User: Which surface of this protein-tyrosine-phosphatase from an Acidobacteriota bacterium does the nanobody cover?

Target: MHTVFSLLTPEEEQDLDLAHEERETRARGMTFRSFPIPDRQVPDSETRLAKVLEKLDEELASGTNVVLHCRQGIGRSGLVAACLLVTKGLETKAALKRLSAARGALVPETNEQRRWIDHFANTFANLK

Starting nanobody: QVQLQESGGGLVQAGDSLRLSCTTSGSIDDIIGTGWFRQAPGEEREFGASIALFSRIKYADSVKGRFTISRDNAKNTVYLQMNSLKAEDTAVYYCAALDGSRLRRGYEYDYWGQGTQVTVSS

Computed backbone of the complex, before any changes:
């Protein structure tokens, strides 16, 4: 089972014909999920991202392959991937180092994204 | 506003098992954890067990190994399975919910149920 996880905004969905992407994904027997983040920006809620990441983590644990999809940036997908690694116990710095190495580019793309990831990590590391 | 409803309390004999349920309703989108607390007559309320996002589970030492917390997200329900019950487990059991949007307040549980009585006889 495969899941396509789209970070596209409604505007980007219109530009890229979202019905085409979602339709093709479902026609191949895959799950399609959406969590819009504005390009080069951050999610509007840490708690909502955390809940979405919990569902994604459950799918990964069951052996589902997951593809994060955004239009052009590695920033938004990098932010989401970093937060996922943090929820699995990695320190933020270690998560970003691993992702940057894997992608061959610095993750995340902006200082605002970095500060958001740090705050997310601090919030959910302290749930003990 | 968030409402919590406990159920499953009752009178049992030492050594018996009992399962408590806590159903959460209302504006639950920001709820990230549920905890069980208990208060015996004449004592302060004490932590028993909690389950949070990513199945982060904690138990008080006094119940570890005998109590199991679990969750059914489809039903917005958290369970406390209590095995090998002892007379000292007699208490009112409360569930409580943690609001993720208010974590700056030092992890105080924001919403509480009315409690359910558990009585363990000899």
């Amino acid at each position: 089972m495969h899941t396509v996880f789209s970070l596209l905004t409604p505007e980007e969905e219109q530009d890229l014909d979202l019905a085409h992407e979602e339709r093709e994904t479902r026609a191949r027997g895959m799950t399609f999920r959406s969590f819009p983040i504005p390009d080069r920006q951050v999610p509007d809620s840490e708690t909502r991202l955390a809940k979405v990441l919990e569902k994604l983590d459950e799918e990964l644990a069951s052996g589902t392959n997951v593809v994060l999809h955004c239009r052009q940036g590695i920033g938004r997908s990098g932010l989401v991937a970093a937060c996922l690694l943090v929820t699995k116990g990695l320190e933020t710095k270690a998560a970003l180092k691993r992702l940057s190495a894997a992608r061959g580019a610095l993750v995340p793309e902006t200082n605002e994204q970095r500060r958001w990831i740090d705050h997310f990590a601090n919030t959910f590391a302290n749930l003990k | 506003q968030v409402q919590l409803q406990e159920s499953g309390g009752g009178l049992v004999q030492a050594g018996d098992s009992l399962r408590l349920s806590c159903t959460t309703s209302g504006s639950i989108d920001d709820i990230i954890g549920t905890g069980w607390f208990r208060q015996a007559p004449g004592e302060e309320r004490e932590f028993g067990a909690s389950i949070a996002l990513f199945s982060r589970i904690k138990y008080a030492d006094s119940v570890k190994g005998r109590f199991t917390i679990s969750r059914d997200n489809a039903k917005n329900t958290v369970y406390l399975q209590m095995n090998s019950l002892k007379a000292e487990d007699t208490a009112v059991y409360y569930c409580a919910a943690l609001d993720g949007s208010r974590l700056r307040r030092g992890y105080e549980y924001d919403y509480w149920g009315q409690g359910t009585q558990v009585t363990v006889s000899s």

Advisor: It covers the target helix bearing Thr47, Ala50, Lys51 and Glu54, nearby Thr87, and the C-terminal stretch through Phe124, Leu127 and Lys128. Numbering is sequential along each chain, with no antibody scheme. All structures and effects here come from comparing computed models, not from measurement.

User: What happens with leucine in place of both Ile32 and Phe54, arginine in place of Lys58 and tyrosine in place of Leu98?

Advisor: In the parent, meaning the best design so far, Phe54 lies against target Leu53, Glu54 and Thr87. Ile32 meets target Thr47, Phe124 and Leu127, while Lys58 and, faintly, Leu98 touch the target's tail. The variant is expected to hurt. It has no reliable placement, so the cause is unclear.

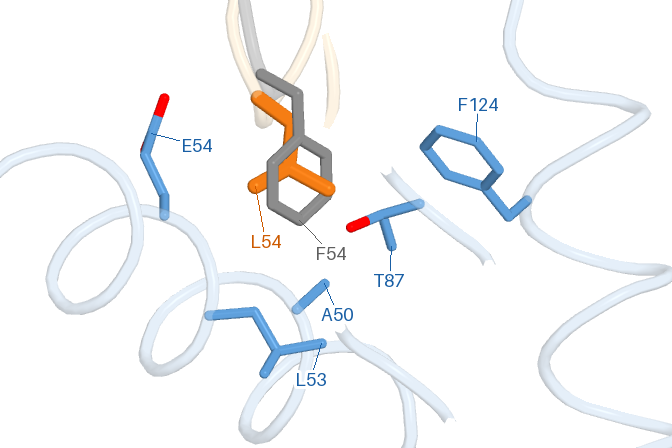
Leucine in place of Phe54 near target Leu53, Glu54 and Thr87, with the old side chain gray, the new orange and target residues blue. These views use one predicted model apiece and draw its polar contacts as dashes; some don't hold up in repeat predictions, and the text doesn't count them.

User: What about asparagine in place of Asp29, histidine in place of Ser55, methionine in place of Arg56 and lysine in place of Tyr107?

Advisor: Asp29 forms a salt bridge with target Arg48, and Ser55 grazes target Glu54. Arg56 hydrogen-bonds to the target backbone at Thr87 and Phe124, and Tyr107 rests on target Asn126 and Leu127. The modelled interface improves, making this the parent. Met56 lies along target Phe124, Leu127 and Lys128, Lys107 bonds to the backbone of target Lys128, and Phe54 reaches target Phe124. Added nonpolar contact may outweigh the lost salt bridge, though no mutation can be credited alone.

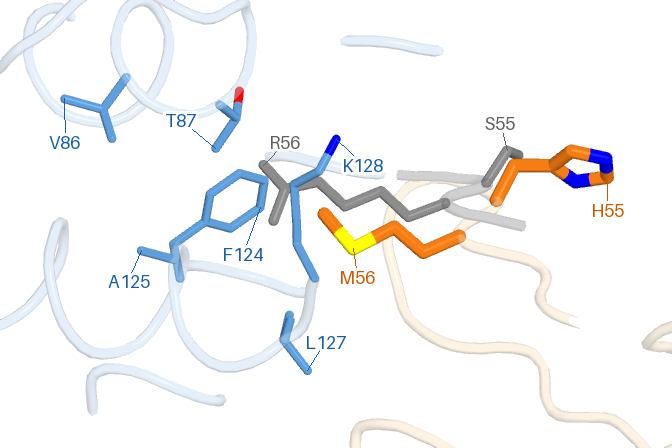
Methionine in place of Arg56 and histidine in place of Ser55, with target Thr87, Phe124, Leu127 and Lys128.

User: And asparagine in place of Leu53, tyrosine in place of Met56, valine in place of Leu98 and alanine in place of Leu103?

Advisor: Binder Leu53 covers target Ala50 and Lys51, and Leu103 covers target Thr123, Asn126 and Leu127. Met56 also meets that leucine, which Leu98 only brushes. This set is predicted to be severely damaging. No dependable arrangement emerges, but losing two interface leucines plausibly removes needed hydrophobic contact.

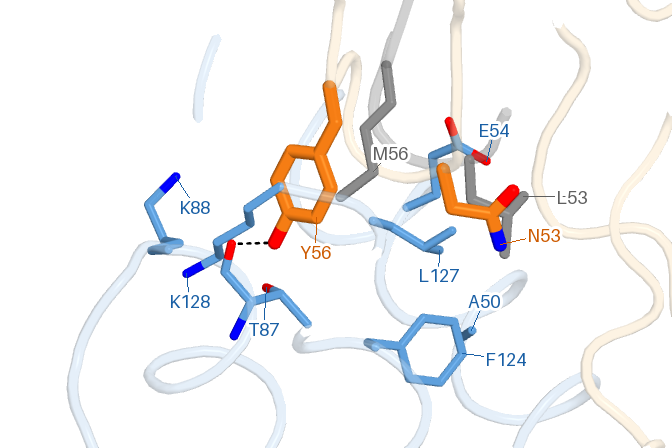
Tyrosine in place of Met56 and asparagine in place of binder Leu53, with target Ala50, Glu54, Phe124 and Leu127.

User: What does proline in place of Ser101 do?

Advisor: Ser101, in CDR3, skims target Thr47. Proline is predicted to be tolerated and is not kept. It skims the same residue, while gains elsewhere, including a backbone bond from Leu103 to target Asn126, may offset lost contacts with target Phe124.

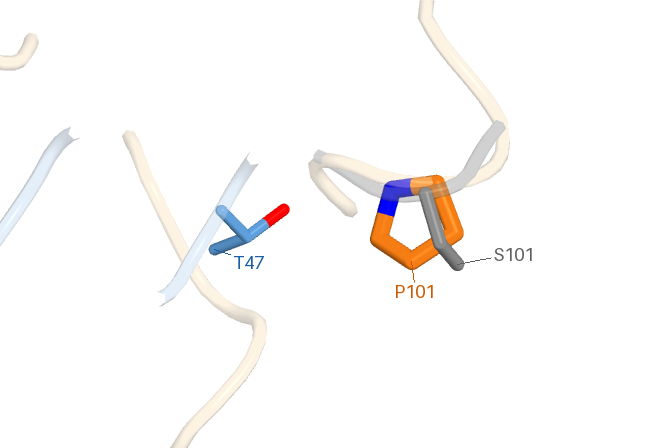
Proline in place of Ser101, beside target Thr47.

User: How about phenylalanine in place of Ile28, valine in place of Ile31 and asparagine in place of Leu53?

Advisor: Both CDR1 isoleucines make backbone hydrogen bonds to target Lys51, which binder Leu53 also touches. The variant comes out far behind in the prediction, without a trustworthy placement. Asparagine at 53 recurs, suggesting that a polar group suits this spot poorly, although it never appears alone.

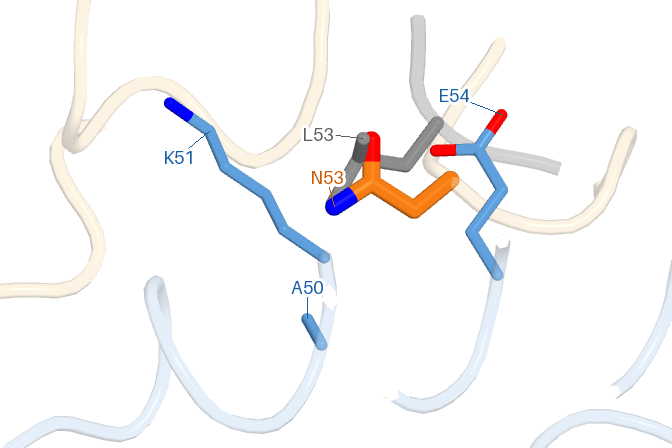
Asparagine in place of binder Leu53, with target Ala50, Lys51 and Glu54.

User: And valine in place of Ile32?

Advisor: Ile32, in CDR1, contacts target Thr47 and Leu127. The modelled interaction gets stronger, and valine is carried forward. Its partners are the same, so contacts do not explain the gain; the smaller branched side chain may simply fit more easily.

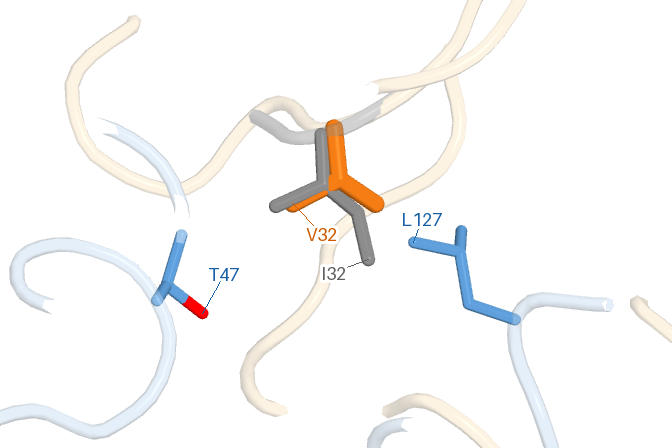
Valine in place of Ile32, with target Thr47 and Leu127.

User: What about tyrosine in place of both Asp30 and Lys107, leucine in place of Val32 and arginine in place of Phe54?

Advisor: Asp30 lightly touches target Ser45, Thr47 and Lys51, and Val32 and Lys107 meet target Leu127. Phe54 sits among target Leu53, Glu54, Thr87 and Phe124. The modelled interface deteriorates sharply, leaving no credible complex. Putting a charge into the largely nonpolar site of Phe54 is one possible cause.

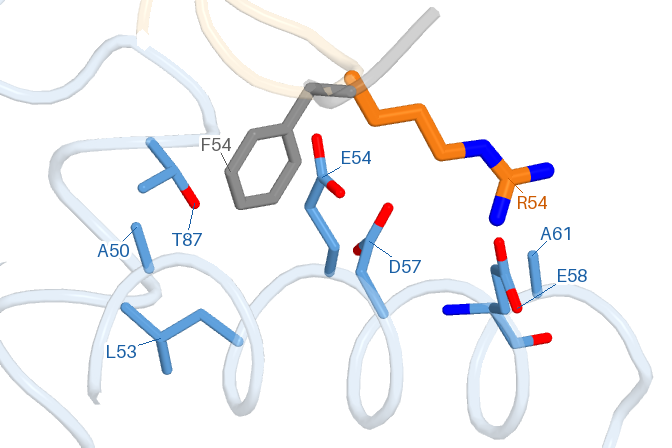
Arginine in place of Phe54, with target Leu53, Glu54, Asp57 and Thr87.

User: And lysine in place of the binder's Leu53?

Advisor: This CDR2 leucine lies across target Ala50, Lys51 and Glu54. The mutation is expected to hurt greatly. New contacts cannot be trusted, but this position alone accounts for the loss. Leucine probably shields the helix's nonpolar atoms, whereas lysine brings a positive charge close to target Lys51.

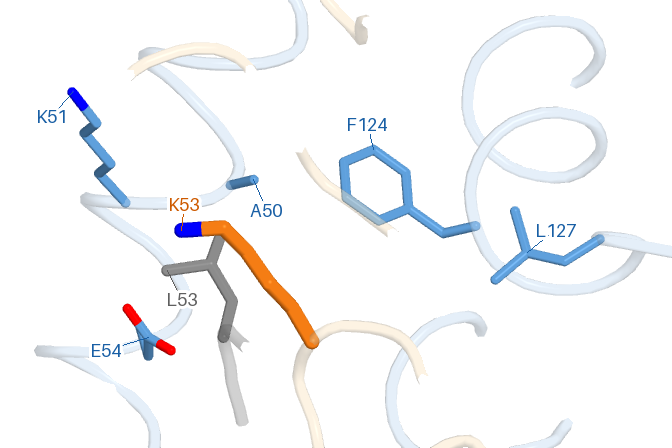
Lysine in place of binder Leu53, with target Ala50, Lys51 and Glu54.

User: What about valine in place of Ile31 by itself?

Advisor: Ile31 bonds through its backbone to target Lys51. The variant comes out level in the prediction, so the parent stays. Valine keeps the bond, which presumably depends little on the side chain.

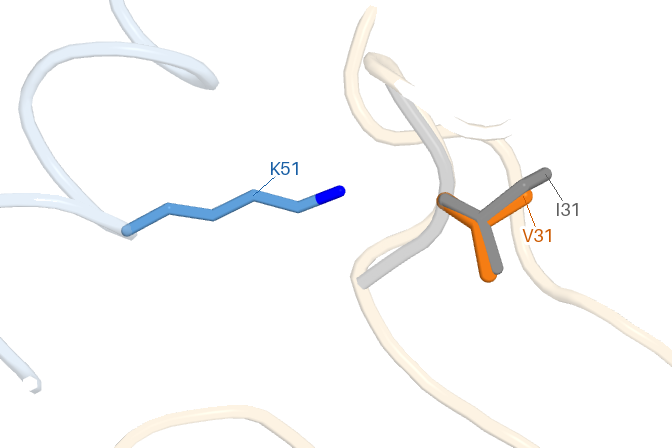
Valine in place of Ile31, beside target Lys51.

User: How about valine in place of Ala52, isoleucine in place of Leu98, serine in place of Gly100 and tyrosine in place of Leu103?

Advisor: Ala52 and, marginally, Leu98 touch target Leu127. Gly100 grazes target Thr47 and Thr123, and Leu103 rests on target Thr123, Asn126 and Leu127. The modelled interaction gets much weaker, and the binder's position becomes uncertain. Tyrosine might crowd the target's C-terminal helix, but the four effects cannot be separated.

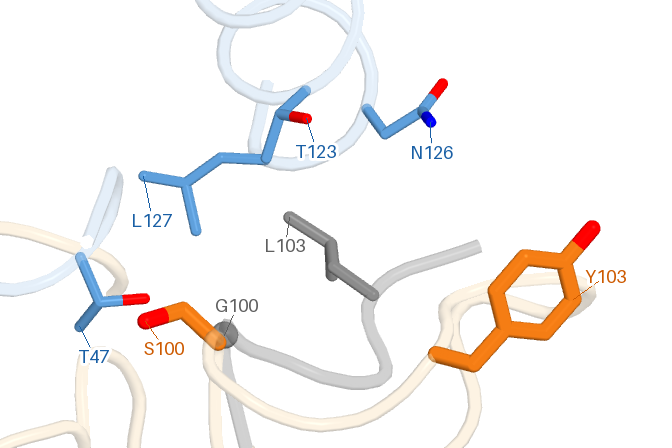
Tyrosine in place of Leu103 and serine in place of Gly100, overlaid on the parent's pose, with target Thr47, Thr123, Asn126 and Leu127.

User: What if aspartate returns in place of Asn29?

Advisor: Asn29 has a backbone bond to target Lys51. The reversal is predicted to be tolerated, with the parent retaining asparagine. The bond persists and the original salt bridge does not return, so this position probably contributes little to the earlier gain.

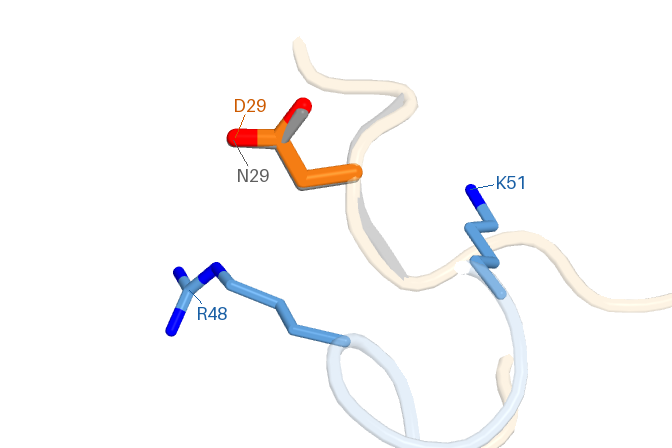
Aspartate in place of Asn29, with target Arg48 and Lys51.

User: And leucine in place of Ala52?

Advisor: Ala52, in CDR2, touches target Leu127. The modelled interface holds steady, and the parent is unchanged. Leucine meets that same residue, suggesting there is room for bulk but little reward.

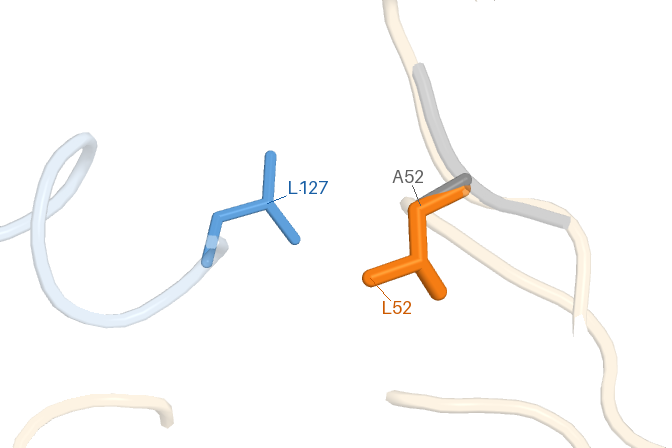
Leucine in place of Ala52, beside target Leu127.

User: What about threonine in place of Ile28, aspartate in place of Asn29 and glycine in place of Ser101?

Advisor: The first two make backbone bonds to target Lys51, and Ser101 brushes target Thr47. The set is expected neither to help nor to hurt, and is not adopted. Those contacts survive, and Lys58 adds a bond to the backbone of target Lys128. The three side chains appear to matter little.

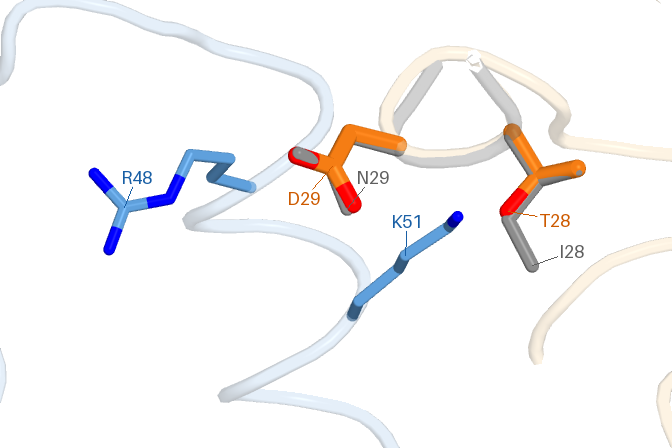
Aspartate in place of Asn29 and threonine in place of Ile28, with target Arg48 and Lys51.

User: And leucine in place of Ala52, valine in place of Leu98 and tyrosine in place of Arg104?

Advisor: Ala52 contacts target Leu127, Leu98 just reaches it, and Arg104 skims target Asn126. This variant comes out ahead in the prediction and becomes the parent. Tyr104 lies against target His119, Asn122 and Thr123, and both it and Leu103 make backbone bonds to target Asn126. Leu52 stays on target Leu127, which Val98 and Lys107 leave. Since Leu52 alone is neutral, the ring covering more helix is a plausible explanation, though Val98 may contribute.

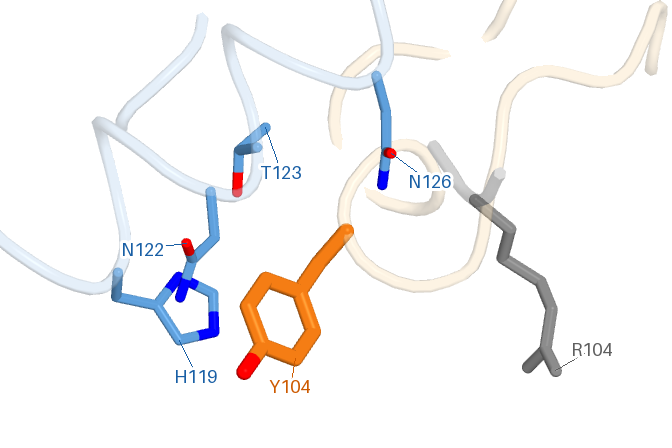
Tyrosine in place of Arg104, with the old binder overlaid on the new pose, near target His119, Asn122, Thr123 and Asn126.

User: What happens with phenylalanine in place of Gly100 and proline in place of Ser101?

Advisor: Both old residues graze target Thr47, and Gly100 also grazes target Thr123. The pair is predicted to be advantageous and is kept. Phe100 bridges two target helices, touching Glu46, Thr47 and Ala50 on one and Phe120, Thr123 and Phe124 on the other. Asp30 gains a hydrogen bond to target Thr47, while Ile28 and Tyr104 lose their backbone bonds. Pro101 remains peripheral and is neutral alone in an earlier parent, so the gain probably comes from the ring filling space that glycine leaves empty.

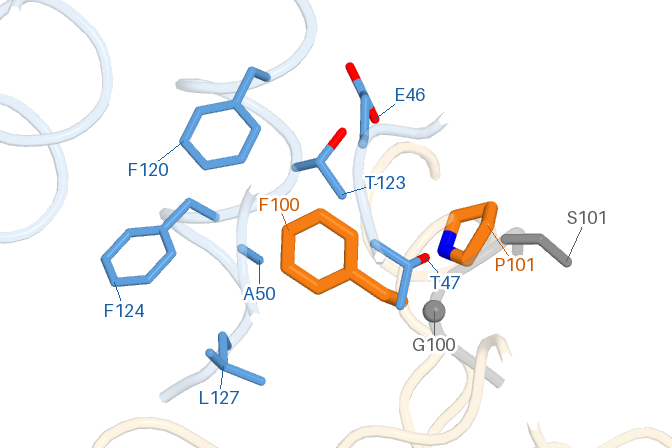
Phenylalanine in place of Gly100 and proline in place of Ser101, with target Thr47, Ala50, Phe120, Thr123 and Phe124.

User: How about proline in place of Asp30 and aspartate in place of Tyr104?

Advisor: Asp30 bonds to target Thr47, and Tyr104 covers target His119, Asn122 and Thr123. The modelled interface deteriorates greatly, with no convincing placement. Proline cannot make aspartate's side-chain bond, and aspartate lacks tyrosine's broad face, so either could be responsible.

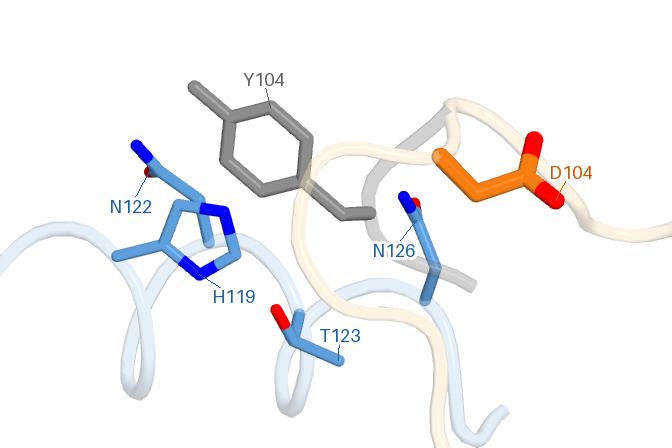
Aspartate in place of Tyr104, overlaid on the parent's pose, with target His119, Asn122, Thr123 and Asn126.

User: And tyrosine in place of Asp30, isoleucine in place of Leu53, leucine in place of Phe100 and phenylalanine in place of Gly106?

Advisor: Asp30 and binder Leu53 hold the target helix from Thr47 to Glu54, Phe100 spans both helices, and Gly106 brushes target Asn126. The combination is predicted to be highly damaging. Its geometry is unreliable, but altered shapes at 53 and 100 may fit poorly despite remaining hydrophobic.

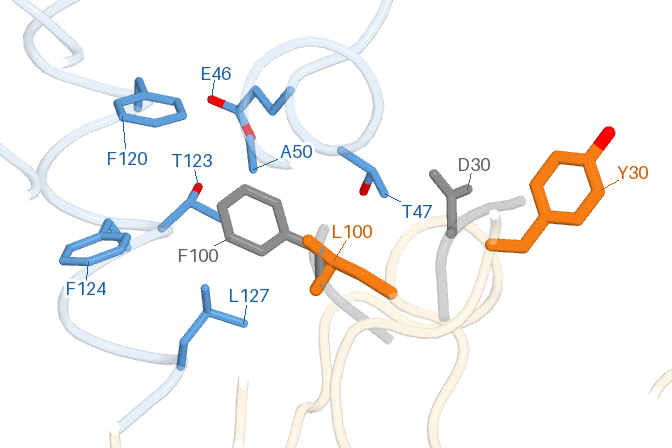
Leucine in place of Phe100 and tyrosine in place of Asp30, with target Glu46, Thr47, Phe120 and Phe124.

User: What about isoleucine in place of both Leu52 and Phe54, phenylalanine in place of Leu53 and valine in place of Leu103?

Advisor: Leu52 and Leu103 share target Leu127, while binder Leu53 and Phe54 meet the helix around target Glu54. The variant comes out far behind in the prediction and yields no dependable contacts. All four replacements are nonpolar, which suggests that shape matters as well as hydrophobicity.

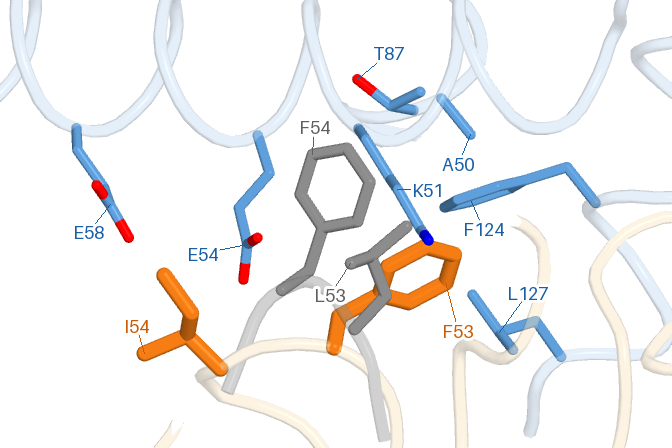
Phenylalanine in place of binder Leu53 and isoleucine in place of Phe54, overlaid on the parent's pose, with target Ala50, Lys51, Glu54 and Phe124.

User: Which design is best overall?

Advisor: The one carrying Asn29, Val32, Leu52, His55, Met56, Val98, Phe100, Pro101, Tyr104 and Lys107. It comes out far ahead of the start in the prediction, with moderate confidence in its modelled interface.

Its sequence: QVQLQESGGGLVQAGDSLRLSCTTSGSINDIVGTGWFRQAPGEEREFGASILLFHMIKYADSVKGRFTISRDNAKNTVYLQMNSLKAEDTAVYYCAAVDFPRLYRGKEYDYWGQGTQVTVSS

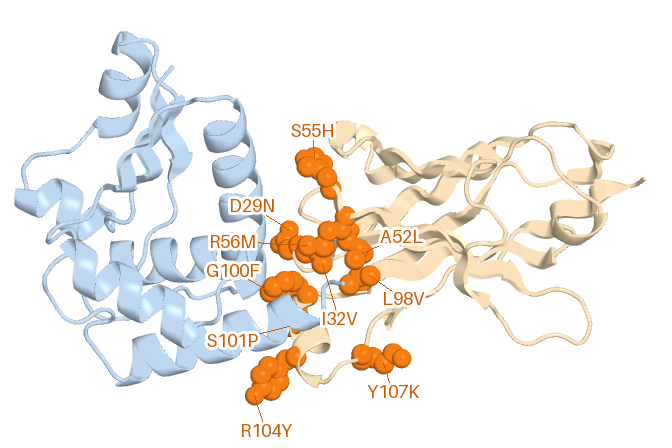
The whole final complex, with the target pale blue, the binder pale orange and side chains that differ from the start as orange spheres.

User: What does this target want from a binder?

Advisor: The predictions favor closely fitted hydrophobic side chains across its two helices and tail. In CDR2, that means leucine at 53 over target Ala50 and Lys51, phenylalanine at 54 reaching target Thr87 and Phe124, and methionine at 56 along target Leu127 and Lys128. In CDR3, they favor phenylalanine at 100 between the helices, with leucine at 103 and tyrosine at 104 around target Thr123. Valine is preferred to isoleucine at binder position 32.

Polar contacts complete the modelled interface: CDR1 backbone to target Lys51, Asp30 to target Thr47, His55 to target Glu58 and Lys58 to the backbone of target Lys128. Binder positions 28, 29, 31, 52 and 101 accept some variation.

The clearest thing to avoid is lysine at binder position 53. The predictions also disfavor other replacements of binder Leu53, and those tried for Asp30, Phe54, Phe100, Leu103 and Tyr104, though that evidence comes only from combined mutations.